The target is phosphoribosylanthranilate isomerase from the Parcubacteria group.

Target sequence: MDNFLSKILEAIKKLGIKPIIYGSFGVVNYLGNFKKFEDIDILIDDEFVNKRWEEFKKLLEGSNFNLVDENEHEFELDNKKVGFASKNILIRDKIINDYSELIQYKNTNALTLKPEDFLVAYKFSIKDGYRINTREKKDKDIINMLEAYLVR

Starting minibinder sequence: SALERAQALAEPLWKKGALPSAALNYEYYPFYFDEEEFVINTKTGEAKDLEDFLREKLNGDEAKVKEVKEKVAAHMDEDGYLDLEKLLQ

The predicted pose of the binder on its target:
């Protein structure tokens, strides 16, 4: 298991929640990684990025993570970044219909998306105007790879 | 083996023309899978262990293999193109 991910999971372990591995780091579980490292995106229960944010922040800082962007809930440790967001986006954006569709990430207590649901997520993301031009090529590569993976 | 799994990933991507666009500019491109390092031949779809590939190309010079591996690792941290053949010169 990735050492940085292990530090993240250990830091939040006592919350008793199942974090969801999302974004390109989750996708490389299926597709391999043509870059050495991807920033890690974690989805968590909404309360920890809203009403209980100060508690969550203290927990991460107590494990030596440094907050680098409060609005994006982004932390850094050992020059690697992890961002946290609400898992509500999965239902809101119709990426999944129910949280029971999530699957176990490797041999951890974390969850992740099925490859077909990652494909939905990336197709939704490419329609978002904020990701045009600067990330569109990378997202299209991931979409093409996922489509090839799913029909293999 | 890890190599067999890496090959099983790489070959369908190559056959379907789905390799990342950055990789398609080169004959050999490195990638990571299951925390191990591989290289894909983008013309044939063949995957090899990165160290084995480097040993073959560098005639077993372990010091140069280590040096090139470090350069590959440093370069793969960036959004850019890696010309592995130039590193072997």

All structures and binding outcomes here are computed predictions, not measurements.

## Candidate 1: L9→F

Binder L9, in the first helix, rests against target L31. In the L9→F variant, predicted recognition of the target is poorer. No reliable pose emerges, so crowding by the larger ring is only a guess. The starting design remains the baseline, the best design so far.

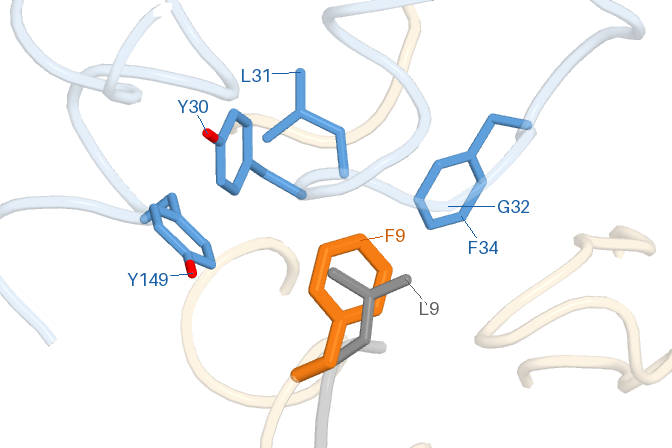
L9→F, with the old side chain gray, the new one orange, and target Y30, L31, G32, F34 and Y149 blue. In every panel, a dashed line is a polar contact in that particular model; the description keeps to bonds found in a majority of the models.

## Candidate 2: E35→N

Binder E35, in a loop, hydrogen-bonds to the backbone of target M1. What E35→N does is reduce predicted binding, and it is dropped. The complex is too uncertain to read, though the shorter, neutral asparagine may fail to reach that partner.

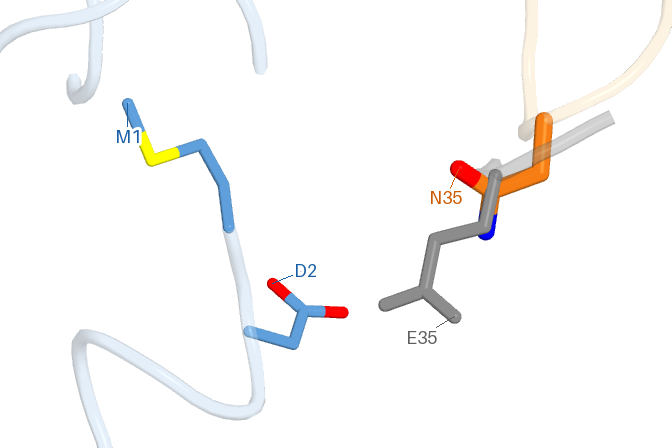
E35→N beside target M1 and D2.

## Candidate 3: L13→M and L19→V

Binder L13, in the first helix, lies against target M145, while loop residue L19 grazes target F34. With L13→M and L19→V present, modelled binding appears about the same, so the baseline stands.

Binder M13 keeps the contact with target M145, and V19 brushes target D141 and M145. Methionine plausibly does leucine's hydrophobic job, while gains and losses elsewhere may cancel.

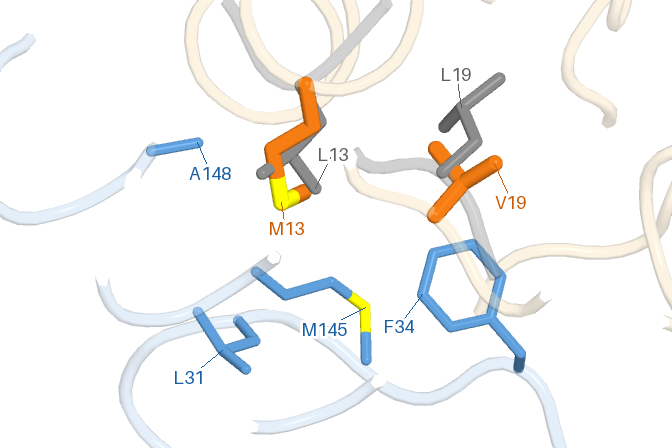
L13→M and L19→V with target L31, F34, M145 and A148.

## Candidate 4: K16→P

Binder K16, in the first helix, contacts target A148 and V151. In our computational screen, K16→P is predicted to weaken binding and is discarded. There is no dependable pose, but proline lacks a backbone amide hydrogen and may disturb the helix.

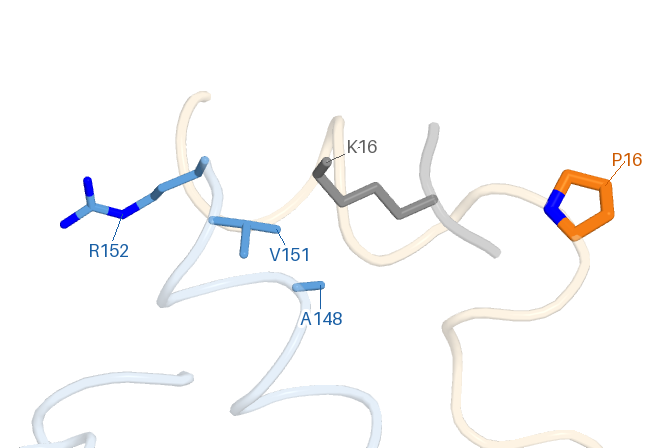
K16→P laid onto the earlier pose, near target A148, V151 and R152.

## Candidate 5: L13→N and K16→L

Binder L13 meets target M145, and binder K16 meets target A148 and V151. In the variant with L13→N and K16→L, computed recognition is poorer, and neither is kept. Its placement is uncertain. A polar asparagine may suit the hydrophobic surface badly, but either replacement could be responsible.

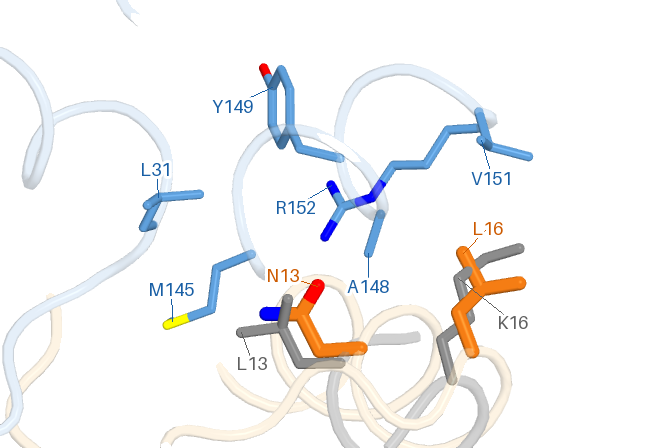
L13→N and K16→L with target L31, M145, A148, Y149, V151 and R152.

## Candidate 6: P12→R

Binder P12, within the first helix, leans on target R152. What P12→R does is boost predicted binding, and it enters the baseline.

The arginine lies along target A148 and Y149 and hydrogen-bonds to the backbone of target Y149 and V151. Its long side chain probably reaches carbonyls left free at the end of the target helix. Removing proline may also steady the binder's own helix.

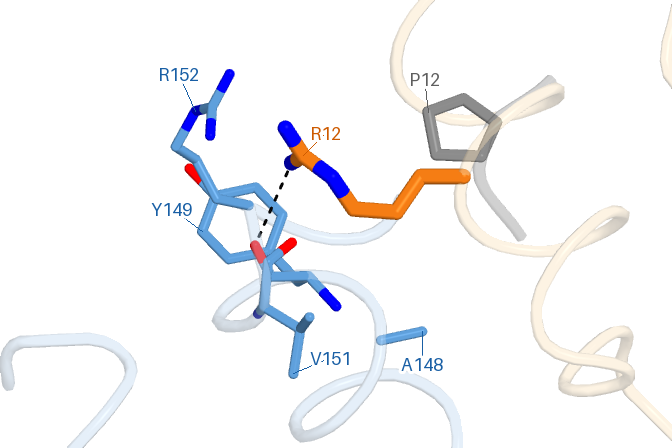
P12→R beside target A148, Y149, V151 and R152.

## Candidate 7: L13→A and S21→K

Binder L13 now touches target F34 and M145, while S21, in the binder's second helix, hydrogen-bonds to target D141. With L13→A and S21→K present, modelled binding appears greatly diminished, and both are dropped.

No trustworthy pose results. Lost hydrophobic bulk and a disrupted serine hydrogen bond are both plausible causes.

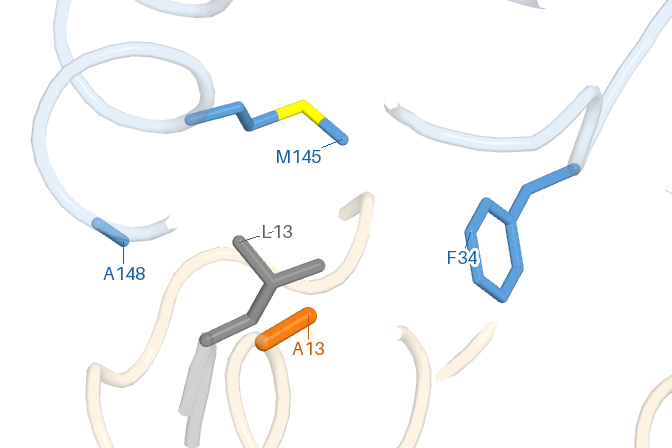
L13→A with target F34, M145 and A148.

## Candidate 8: L13→F

Binder L13, still against target F34 and M145, is now replaced alone. L13→F is predicted to strengthen binding greatly, and it joins R12 in the baseline.

The ring keeps both partners and adds target L31 and A148. Nearby, binder L9 gains target Y149, and binder R12 bonds to the backbone of target A148. Phenylalanine probably fills this hydrophobic patch more completely, which fits the neutral result for the methionine candidate and the losses for those carrying asparagine or alanine.

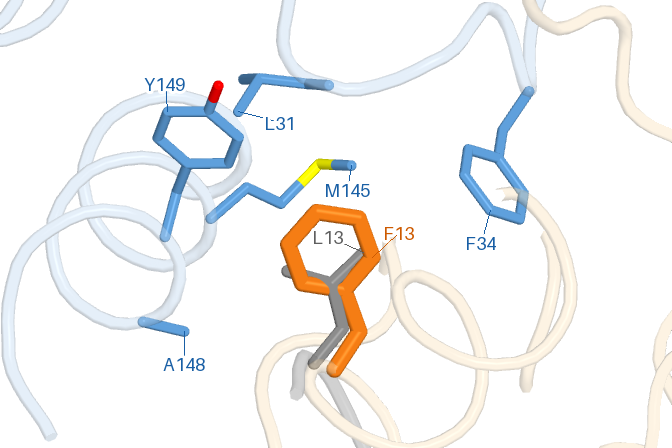
L13→F among target L31, F34, M145, A148 and Y149.

## Candidate 9: P30→A

Binder P30, in the first strand, only skims target F34. In the P30→A variant, predicted recognition is much poorer, so proline stays.

Alanine makes no consistent target contact, and binder R12 loses its bond to target A148. The local contacts hardly explain so large a loss. Proline may help shape the strand.

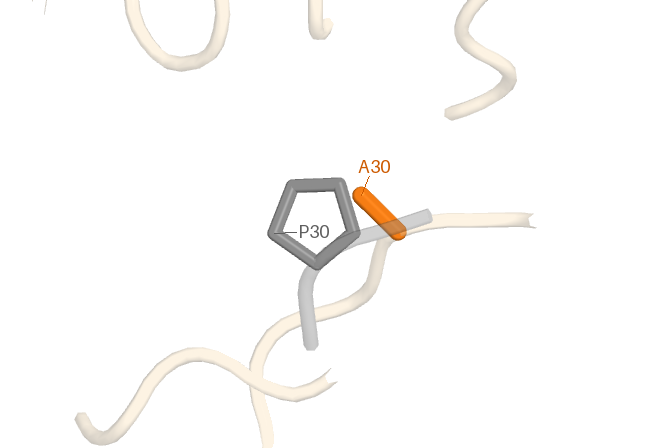
P30→A, with no target residue close enough to draw.

## Candidate 10: A18→G

Binder A18, in the loop after the first helix, sits against target N144. The effect of A18→G is to reduce predicted binding, and the baseline holds.

Glycine only grazes target N144, M145 and A148. Losing the methyl group probably costs some packing and loosens the loop.

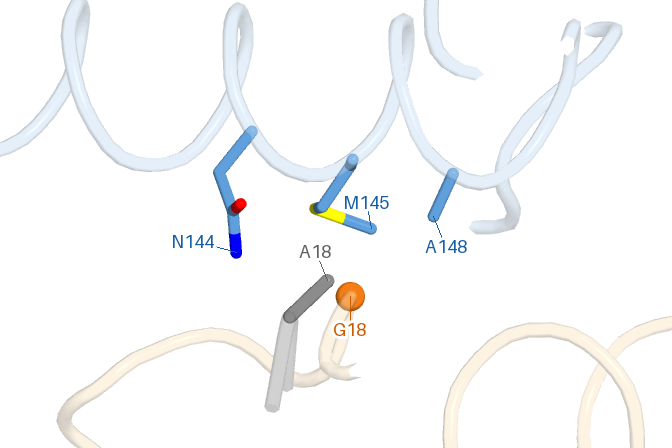
A18→G near target N144, M145 and A148.

## Candidate 11: L19→R

In this baseline, binder loop residue L19 rests on target F34. In the presence of L19→R, computed binding appears sharply diminished, so leucine is retained.

Arginine merely brushes target D141, forming no salt bridge. It seems to give up a useful hydrophobic contact for a charge with no firm partner.

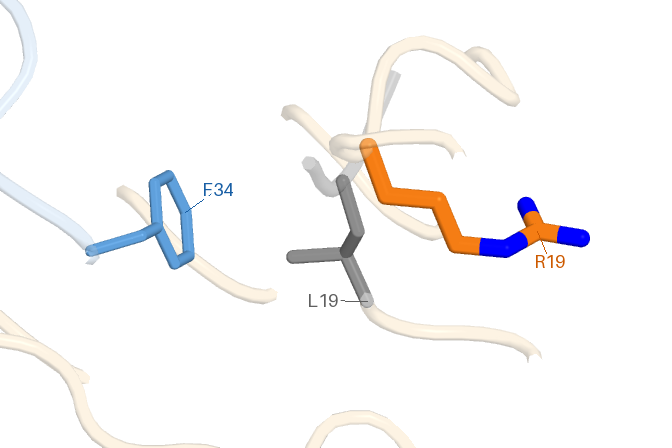
L19→R beside target F34.

## Candidate 12: K16→N and Y29→Q

Binder K16 touches target A148 and V151, and Y29, in the binder's first strand, touches target F34. Together, K16→N and Y29→Q are predicted to strengthen binding greatly, and both enter the baseline.

N16 keeps target A148, and Q29 keeps target F34. Binder A18, P20 and F31 gain target M145, D141 and G32, respectively, although binder F13 loses target F34 and A148, and binder S21 loses its backbone bond to target D141. The smaller side chains may let the binder settle differently, but neither can be credited alone.

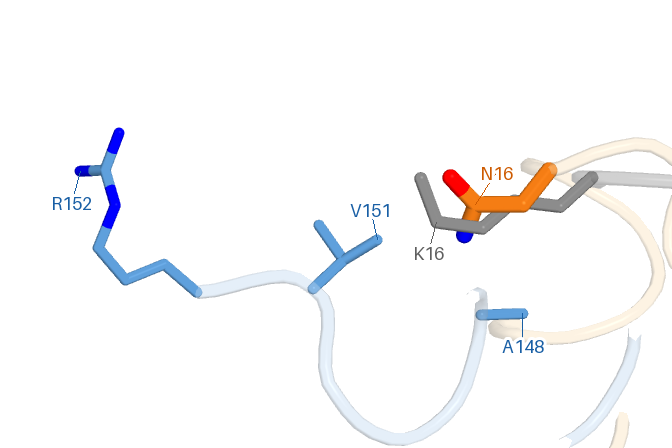
K16→N near target A148, V151 and R152.

## Candidate 13: E78→Y and Y81→L

In a late binder loop, E78 skims target K138 and Y81 lies against target F34. In the variant with E78→Y and Y81→L, predicted recognition is much poorer, and neither is kept.

Y78 only grazes target K35, L81 has no stable target contact, and binder F31 and Y32 lose some packing. Removing an aromatic neighbor of target F34 is a likely contributor, though it is not tested alone.

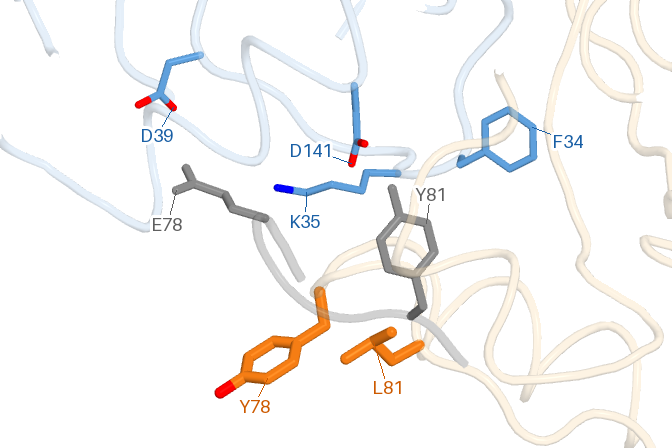
Y81→L and E78→Y with target F34, K35, D39 and D141.

## Candidate 14: A23→F and D79→W

Binder A23, in the second helix, lightly touches target F34, as binder loop residue D79 does target K35. What A23→F and D79→W do together is sharply reduce predicted binding, leaving the baseline unchanged.

Each ring settles against its respective partner, but binder A18, Q29 and F31 lose target M145, F34 and G32, in that order. The added bulk may win local contact by displacing other parts of the interface.

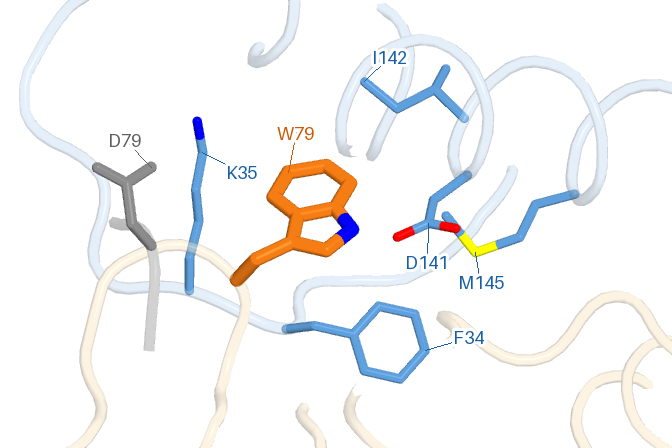
D79→W with the old binder laid onto the new pose, near target F34, K35, D141, I142 and M145.

## Candidate 15: A18→N and P20→Y

Binder A18 contacts target M145, and its loop neighbor P20 nestles among target F34, D141 and M145. With A18→N and P20→Y present, modelled binding appears greatly diminished, and both are rejected. The pose is unresolved, but this closely fitted loop may lack room for larger residues or need proline's rigidity.

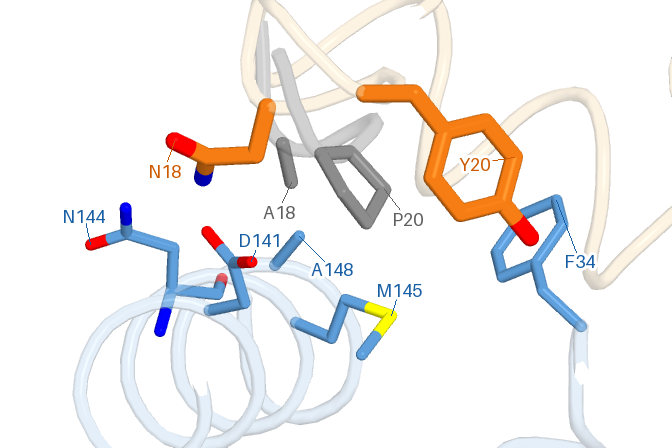
P20→Y and A18→N laid onto the earlier pose, with target F34, D141, N144, M145 and A148.

## Candidate 16: A18→R and E37→K

Binder A18 rests on target M145, while E37, in the binder's second strand, skims target K36. In our screen, A18→R with E37→K is predicted to weaken binding greatly, so the baseline stays.

R18 contacts target N144 and A148 and forms a salt bridge with target E147, while K37 finds no lasting partner. Binder R12 loses its hold on target A148, and binder Y32 loses target F34. The arginines may compete for space, or the new lysine may repel target K36.

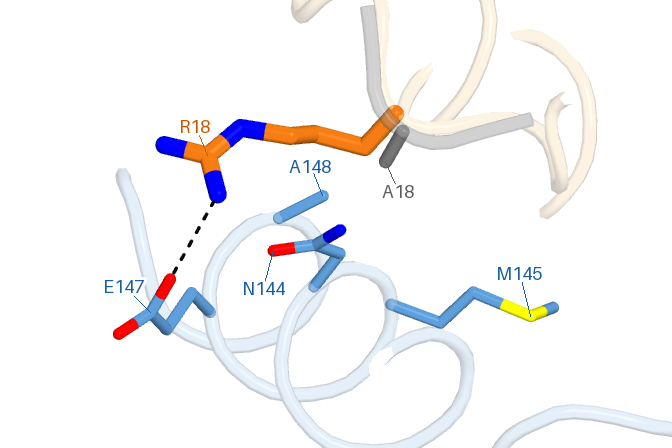
A18→R beside target N144, M145, E147 and A148.

## Candidate 17: A18→T and G80→Y

Binder A18 touches target M145, and binder loop residue G80 just reaches target K35. In the variant with A18→T and G80→Y, computed recognition is much poorer, and neither is adopted. No convincing pose is found. Branched threonine may crowd its site, or the late loop may need glycine's backbone freedom.

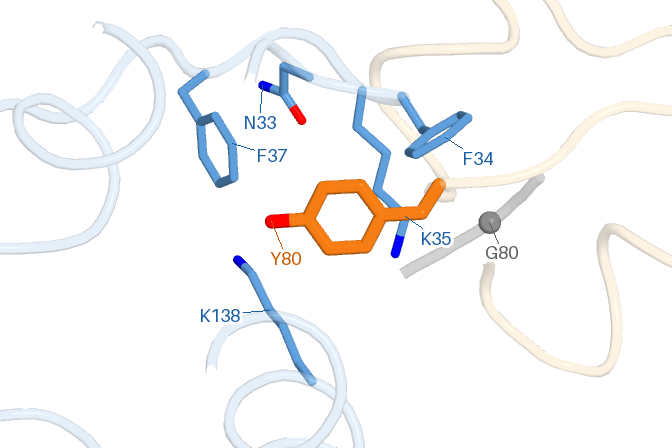
G80→Y laid onto the earlier pose, near target N33, F34, K35, F37 and K138.

## What this target wants

The best design is candidate 12, carrying P12→R, L13→F, K16→N and Y29→Q. It is predicted to bind far better than the start, with a confidently modelled interface.

Final sequence: SALERAQALAERFWKNGALPSAALNYEYQPFYFDEEEFVINTKTGEAKDLEDFLREKLNGDEAKVKEVKEKVAAHMDEDGYLDLEKLLQ

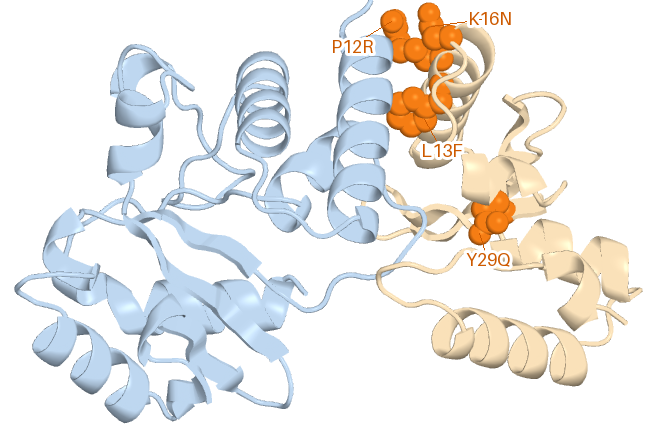
The final complex, with the target pale blue, the binder pale orange and side chains that differ from the start as orange spheres.

The predictions favor hydrophobic cover over target L31, M145 and Y149, supplied by leucine at binder position 9 and phenylalanine at 13. Arginine at 12 adds hydrogen bonds to the backbone of target A148 and V151. The neutral amides at binder positions 16 and 29 are favored as a pair.

Target F34 is the other focus, surrounded by binder P20, Q29, F31, Y32, I40, M76 and Y81, mostly nonpolar or aromatic side chains. Polar contacts complete the modelled interface: binder Y32 pairs with the backbone of target N33, binder S21 hydrogen-bonds to target K137, and binder E35 forms a salt bridge with target K106, despite lying near the like-charged target D2.

On the binder, the predictions favor keeping small A18, hydrophobic L19, rigid P30 and acidic E35, and avoiding phenylalanine at 9 or proline at 16. Paired replacements also caution, less directly, against a small or polar residue at 13, losing the ring at 81, and adding bulk at 18, 20, 21, 23 or 78 to 80.